Designing a nanobody against HypA

The target is the hydrogenase maturation factor HypA from the Terrabacteria group.

Target sequence: MHELAITEDILTAALDAARRAGARAIRRLHLMLSSASHIEPETVRLHFTLISRGTPAEGAELVFNTRAVEQVCRHCGRVFTATSDLTCPACGAPALPEPADHEMTLEDIDVDVPAERS

Starting nanobody, numbered sequentially along the chain: EVQLVESGGGLVQAGGSLRLSCAASGFSISNSNAYWYRQAPGKEREWVAAIDSSGSTDYADSVKGRFTISRDNSKNTVYLQMNSLKPEDTAVYYCNVLYLDEDGSYHRYWGQGTQVTVSS

Co-folded model of the target and the binder:
Amino acid sequence: MHELAITEDILTAALDAARRAGARAIRRLHLMLSSASHIEPETVRLHFTLISRGTPAEGAELVFNTRAVEQVCRHCGRVFTATSDLTCPACGAPALPEPADHEMTLEDIDVDVPAERS
Amino acid sequence: EVQLVESGGGLVQAGGSLRLSCAASGFSISNSNAYWYRQAPGKEREWVAAIDSSGSTDYADSVKGRFTISRDNSKNTVYLQMNSLKPEDTAVYYCNVLYLDEDGSYHRYWGQGTQVTVSS
């Protein structure tokens, strides 16, 4: 459910962006993946392949770039990079979960546009 | 009003067959990709099968050779033929359609789901 819903949102955003650019095809999606996210890239690739069939995004490559999410531990004050473990590495206190809309986002797309007339 | 309505679910013994239907109203499936998903209790919804507007199909490995997705554009309906059913196939089955409208905008619709229960 979670990865499927996020993948649907990403596809919709990519299709809308390609339409605004006048593109005939999407070659690549650049996705930001939060270091604190539980999202599995392989699951996203599977869903994307299937829901993009018959659209300009079919066959597009997904590129995942991890963004380090820094938090300040509310218990010990340590600044740390949050991971999916959601714990402070210094003291073990719970870290904050990533908001759902920040777990994975579409950063950019690479597209094909119609060739110029010659 | 746009609707997708699944039907054909039920209780069946292992090794049996069921045929699910997904009837669309309020739009034409001709310019649509159609999908079947399923969700067992306590599990994530998973993809089962896909058919695009050209009739090209694909299947999850767990159902390949046993399930067949098809479409009938004249009846505005998508089907899932499920043969050699196993208890592991027990789930709510959902129809999903990605529709391209006349303005070039994509719309995604979900059906309400139909229960399939396979007894051992």

All structures and effects on binding described here are computed predictions, not measurements.

1. What do you predict A50I/Y106N does to target engagement? Result: probably weaker engagement. In the starting nanobody, A50 in CDR2 grazes the target's R53, and Y106 in CDR3 rests on the target's L15. The mutant cannot be placed with confidence. Losing an aromatic ring beside leucine may cost hydrophobic contact, but either swap could be responsible. The start remains the working design.

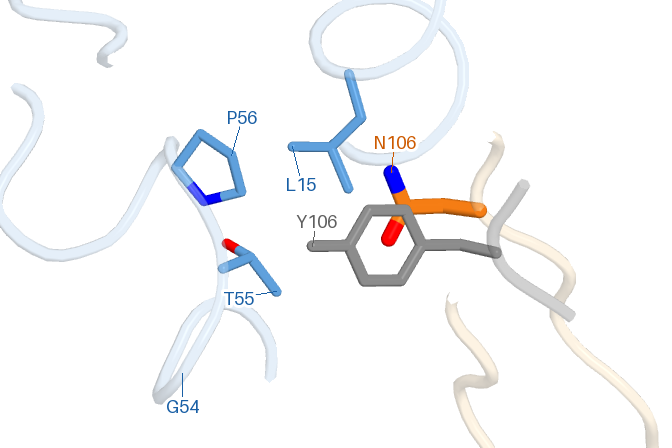
Y106N near the target's L15, G54, T55 and P56, with the old side chain gray, the new one orange and target residues blue. The close-ups each come from a single predicted structure, whose polar contacts are dashed; the description keeps to bonds found in a majority of the models.

2. If we make S105Y, do we lose affinity? Result: yes, predicted affinity falls. S105 in CDR3 only brushes the target's R19, and with tyrosine there no reliable complex emerges. So faint an original contact does not explain the loss. Serine stays.

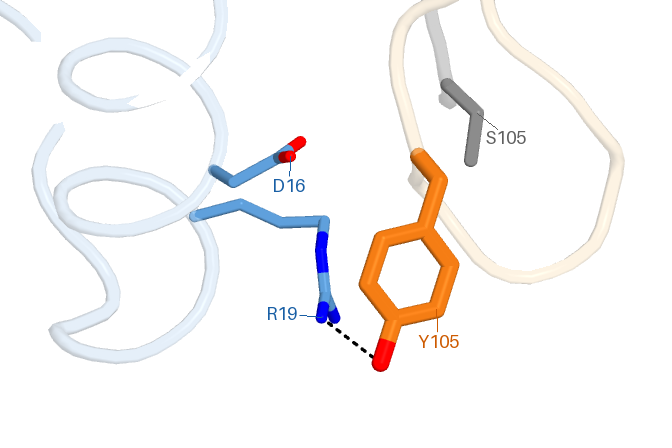
S105Y beside the target's D16 and R19.

3. Does D52W/Y106W leave the nanobody binding better or worse than the working design? Result: better, by prediction. In CDR2, D52 formed a salt bridge with the target's R53, whereas W52 lies against both R53 and the target's L50. W106 keeps the contact with the target's L15 and also reaches its T55 and P56. The nanobody's S56 loses its hydrogen bonds to R53. Broader ring contacts seem to outweigh the lost polar ones, though neither swap can be credited alone. Both are carried forward.

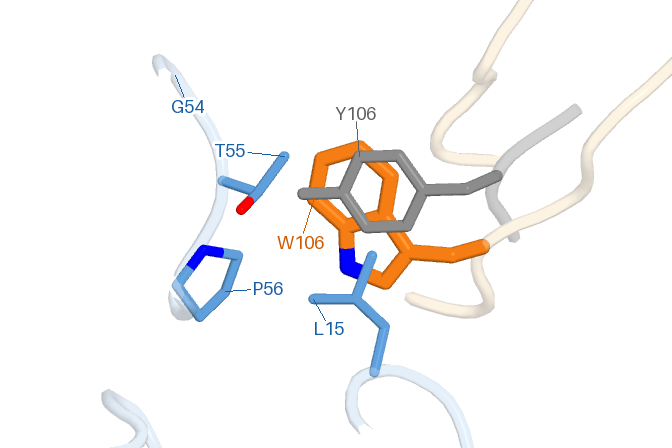
Y106W with the target's L15, G54, T55 and P56.

4. Does the D58Y/S105G mutant gain or lose affinity? Result: it is predicted to lose a great deal. D58 in CDR2 has no lasting contact with the target, while S105 now hydrogen-bonds to the target's R19. Glycine cannot make that side-chain bond, and tyrosine adds bulk at 58, but the mutant's placement is too uncertain to show which matters. Neither swap is kept.

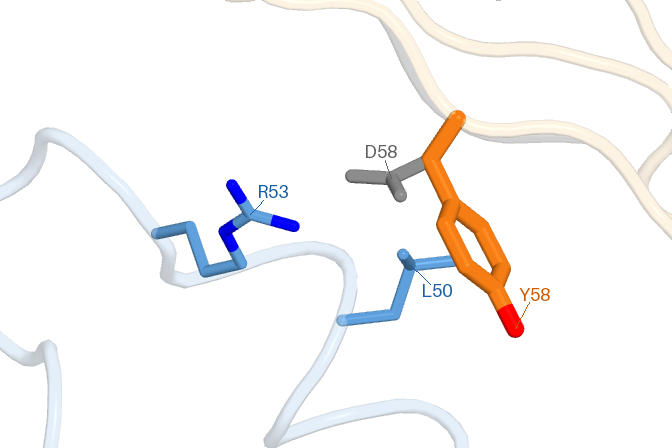
D58Y, laid onto the earlier design's pose, near the target's L50 and R53.

5. Does S56D/D58G reduce binding to the target? Result: no, it increases modelled binding. Neither CDR2 residue had a steady hold on the target. Now D56 forms a salt bridge with the target's R53, while G58 still makes no regular contact. The arginine thus has an acidic partner again, with W52 alongside it. This is a plausible source of the gain, although removing D58 may also help. The pair joins the working design.

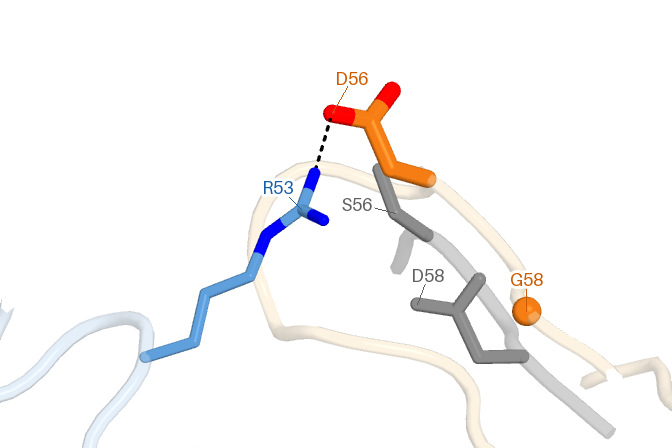
S56D and D58G with the target's R53.

6. How would you expect N33K/S105E to affect engagement? Result: probably much weaker engagement. N33 in CDR1 hydrogen-bonds to the backbone of the target's R53, and S105 both bonds to and leans on the target's R19. The mutant has no convincing bound arrangement. Lysine may lose the backbone bond and bring positive charge too near R53, but the glutamate could also be at fault. Both swaps are dropped.

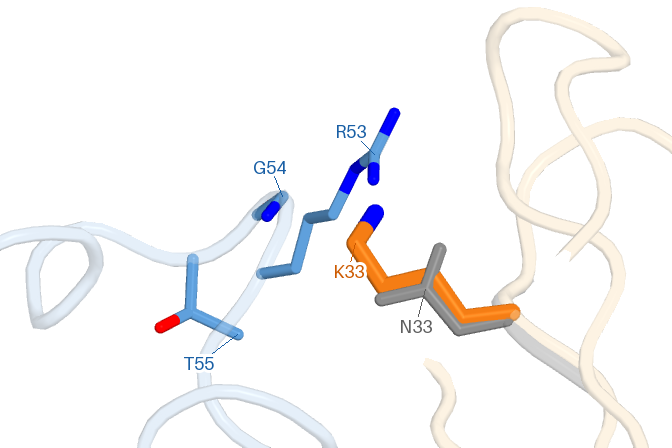
N33K, laid onto the earlier design's pose, near the target's R53, G54 and T55.

7. If we make D103N, is affinity lost? Result: no, predicted affinity is kept. Aspartate and asparagine at this CDR3 position both make a backbone hydrogen bond to the target's R19. A bond through the main chain needs no side-chain charge, which probably explains the tolerance. With nothing gained, the working design keeps D103.

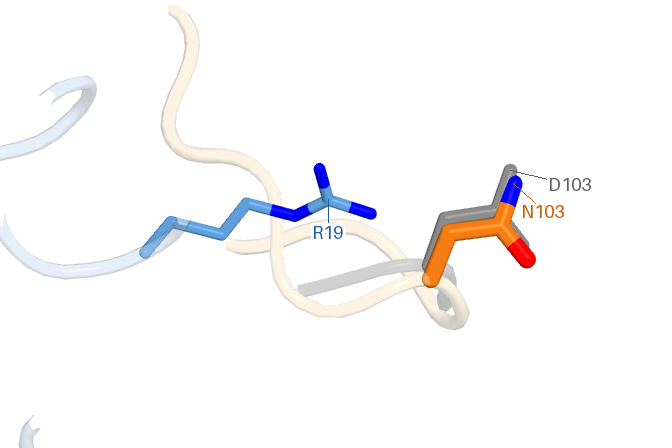
D103N beside the target's R19.

8. Does S105G leave binding better or worse? Result: neither; computed binding looks about equal. Serine's hydrogen bond and packing against the target's R19 dwindle to a glancing touch with glycine, so they seem to contribute little. This points to D58Y as the likelier trouble in mutant 4, although the background has since changed. S105 is retained.

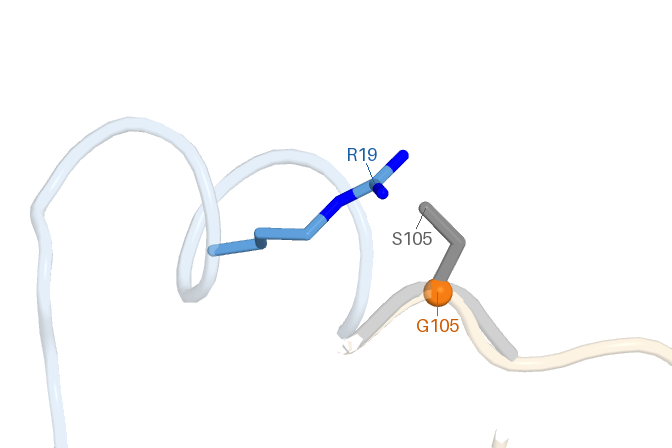
S105G beside the target's R19.

9. Does the R108F mutant gain or lose affinity? Result: it gains a great deal of predicted affinity. R108 in CDR3 formed salt bridges with the target's E8 and D9, lay against E8, and hydrogen-bonded to T12 and the E8 backbone. F108 instead settles against the target's E8, L11, T12 and I51, and the nanobody's S105 loses its bond to the target's R19. Exposed salt bridges compete with water, so covering this partly hydrophobic helical surface with a ring is probably worth more. This single swap enters the working design.

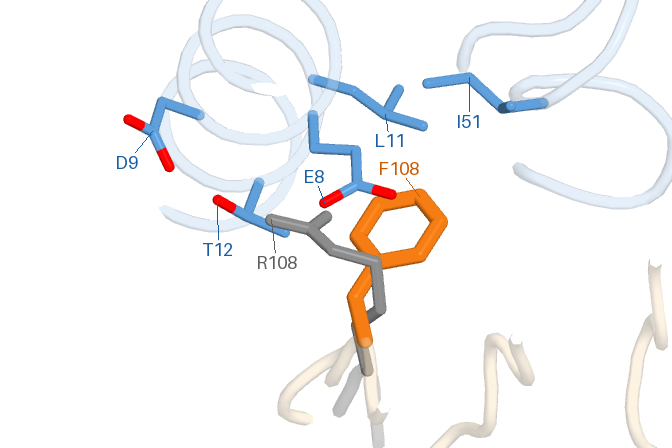
R108F among the target's E8, D9, L11, T12 and I51.

10. Does D103A/F108R reduce binding? Result: yes, modelled binding drops sharply. A103 loses the backbone bond to the target's R19. R108 touches the target's E8 and bonds to its I51 backbone, but gives up the ring's packing on L11, T12 and I51. Elsewhere, the nanobody's W52 loses a hydrogen bond to the target's L50 backbone, while its R45 meets the target's L4 and its S105 bonds to R19 again. Given mutant 9, losing phenylalanine is the likely main cause. Neither swap is kept.

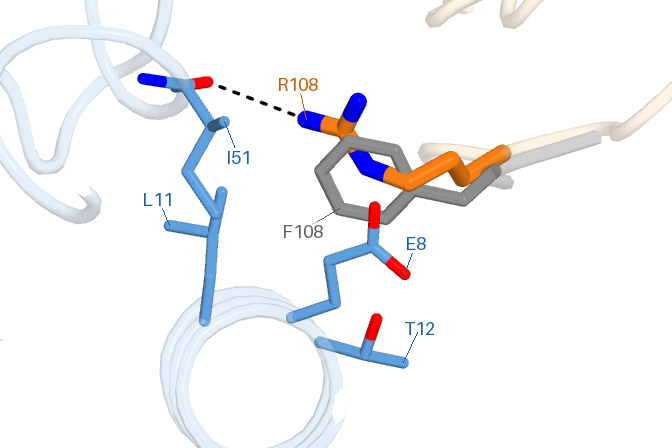
F108R with the target's E8, L11, T12 and I51.

11. What do you predict for engagement with Y35I/F108T? Result: probably far weaker engagement. Y35 in CDR1 sits against the target's L50 and I51 and hydrogen-bonds to the L50 backbone. Isoleucine keeps the packing but not the bond. T108 merely skims the target's E8 and T12, apparently too short to cover the patch that phenylalanine did. The two effects cannot be separated, and the working design stands.

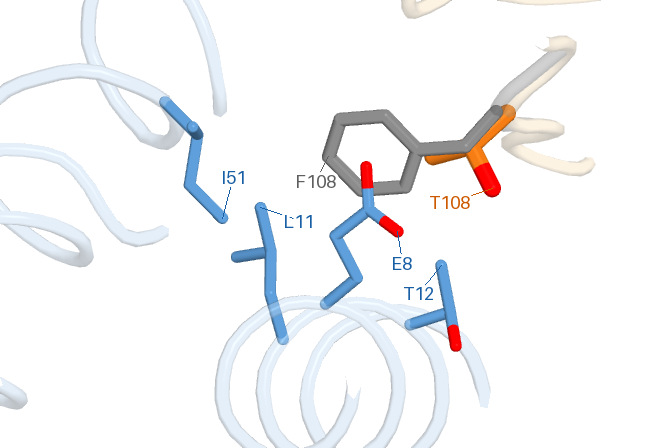
F108T with the target's E8, L11, T12 and I51.

12. If we make W52D/F108R, do we lose affinity? Result: yes, predicted affinity falls steeply. These reversions remove the tryptophan from the target's L50 and R53 and the phenylalanine from the patch around the target's L11. No dependable binding mode is found. Replacing both rings with charges probably strips away too much hydrophobic contact, and D52 might also repel the nanobody's own D56. Both rings stay.

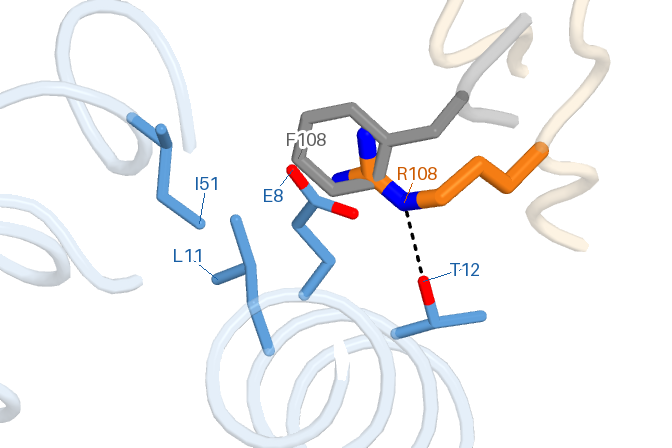
F108R near the target's E8, L11, T12 and I51.

13. Does Y35F/S105L bind better or worse than the working design? Result: neither; predicted binding is about the same. F35 still lies against the target's L50 and I51, without tyrosine's hydrogen bond. L105 leans on the target's R19, which serine was scarcely reaching. Unless the swaps offset each other, the hydroxyl at 35 is dispensable and extra contact with R19 adds little. The pair is not adopted.

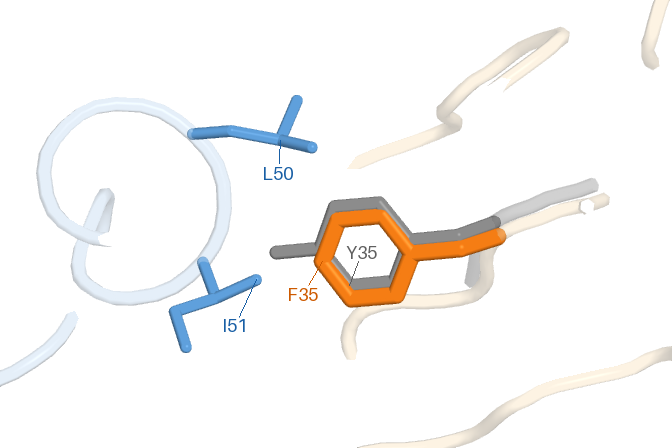
Y35F against the target's L50 and I51.

14. Does the Y35D/D103G mutant gain or lose affinity? Result: it is expected to lose heavily. Y35 was covering the target's L50 and I51, and D103 made its backbone bond to the target's R19. The mutant's position on the target is unresolved. A charge is poorly suited to leucine and isoleucine neighbors, and glycine may loosen CDR3, so either could contribute. Both swaps are discarded.

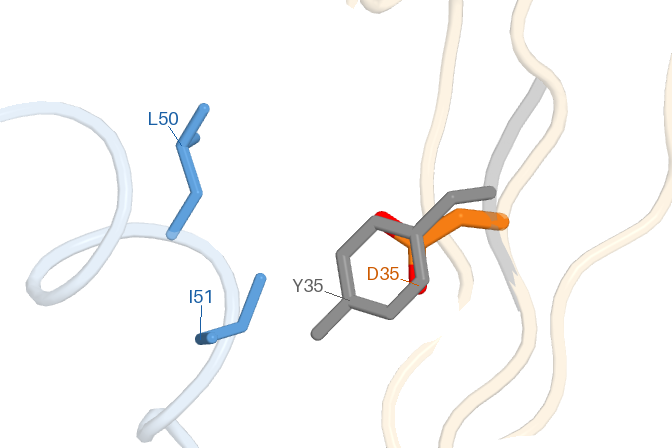
Y35D near the target's L50 and I51.

15. Does G104N reduce binding? Result: no, computed binding holds. G104 in CDR3 hardly meets the target's R19, whereas N104 makes a backbone hydrogen bond to it. As with S105G, changing a bond to this arginine seems to matter little. The working design keeps glycine.

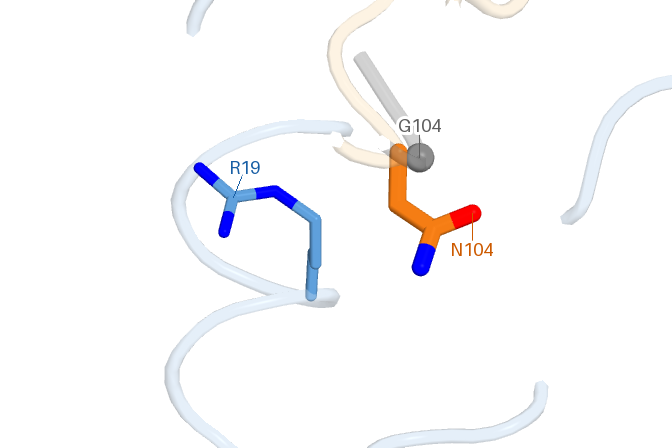
G104N beside the target's R19.

16. What consequence do you expect from L98T/S105N? Result: probably much weaker engagement. L98 in CDR3 lightly touches the target's L11, I51 and T55, while T98 brushes only I51. N105 gains a hydrogen bond to the target's R19. In the framework, the nanobody's Y37 newly contacts the target's H47, and its R45 meets the target's L4. These contacts do not readily explain so large a loss. Leucine may help seal the hydrophobic center, but neither swap was tested alone, and neither is kept.

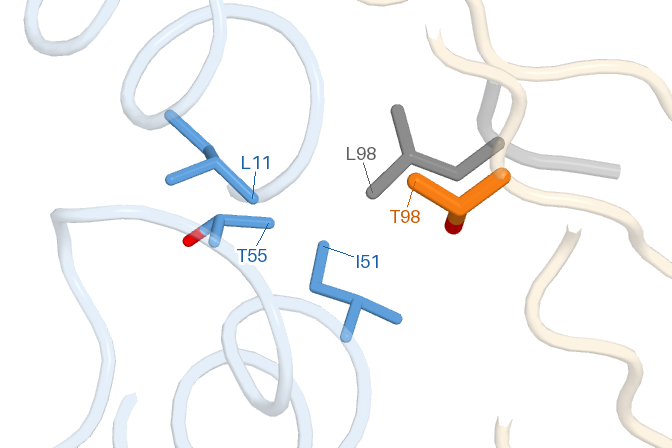
L98T near the target's L11, I51 and T55.

The best design overall is mutant 9, which carries D52W/S56D/D58G/Y106W/R108F. It has a confidently modelled interface and is predicted to bind far better than the start.

Final sequence: EVQLVESGGGLVQAGGSLRLSCAASGFSISNSNAYWYRQAPGKEREWVAAIWSSGDTGYADSVKGRFTISRDNSKNTVYLQMNSLKPEDTAVYYCNVLYLDEDGSWHFYWGQGTQVTVSS

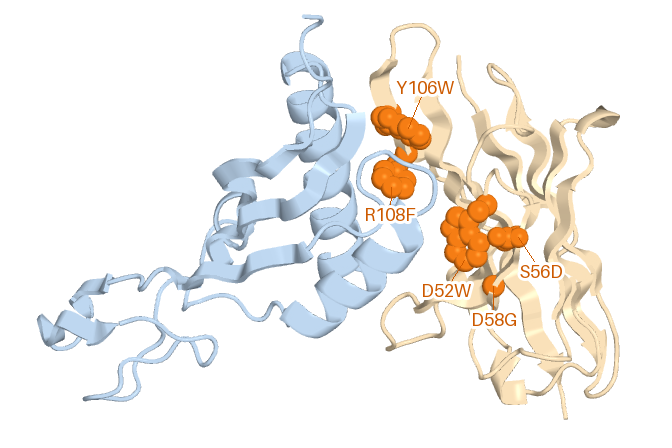
The final complex, with the target pale blue, the nanobody pale orange and the side chains that differ from the start as orange spheres.

For this target, the predictions favor broad aromatic contact. The clearest case is phenylalanine at nanobody position 108, over the target's E8, L11, T12 and I51. They also favor the tryptophan pair, with 52 against the target's L50 and R53 and 106 against its L15, T55 and P56. Tyrosine or phenylalanine suits 35, over the target's L50 and I51. The framework completes the surface, with Y37 on the target's L4, W47 on its L50, and W110 on its L4 and E8.

Around the target's R53, the favored arrangement is aspartate at 56, introduced with glycine at 58, and asparagine at 33 for the backbone bond. Nanobody positions 103 to 105, facing the target's R19, accept several swaps without predicted gain, although tyrosine at 105 fares worse.

The predictions argue against arginine at 108, despite the acidic target residues nearby. On the weaker evidence of paired swaps, they also discourage threonine at 108 or 98, aspartate or isoleucine at 35, lysine at 33, tyrosine at 58, and giving up the rings at 52 and 106.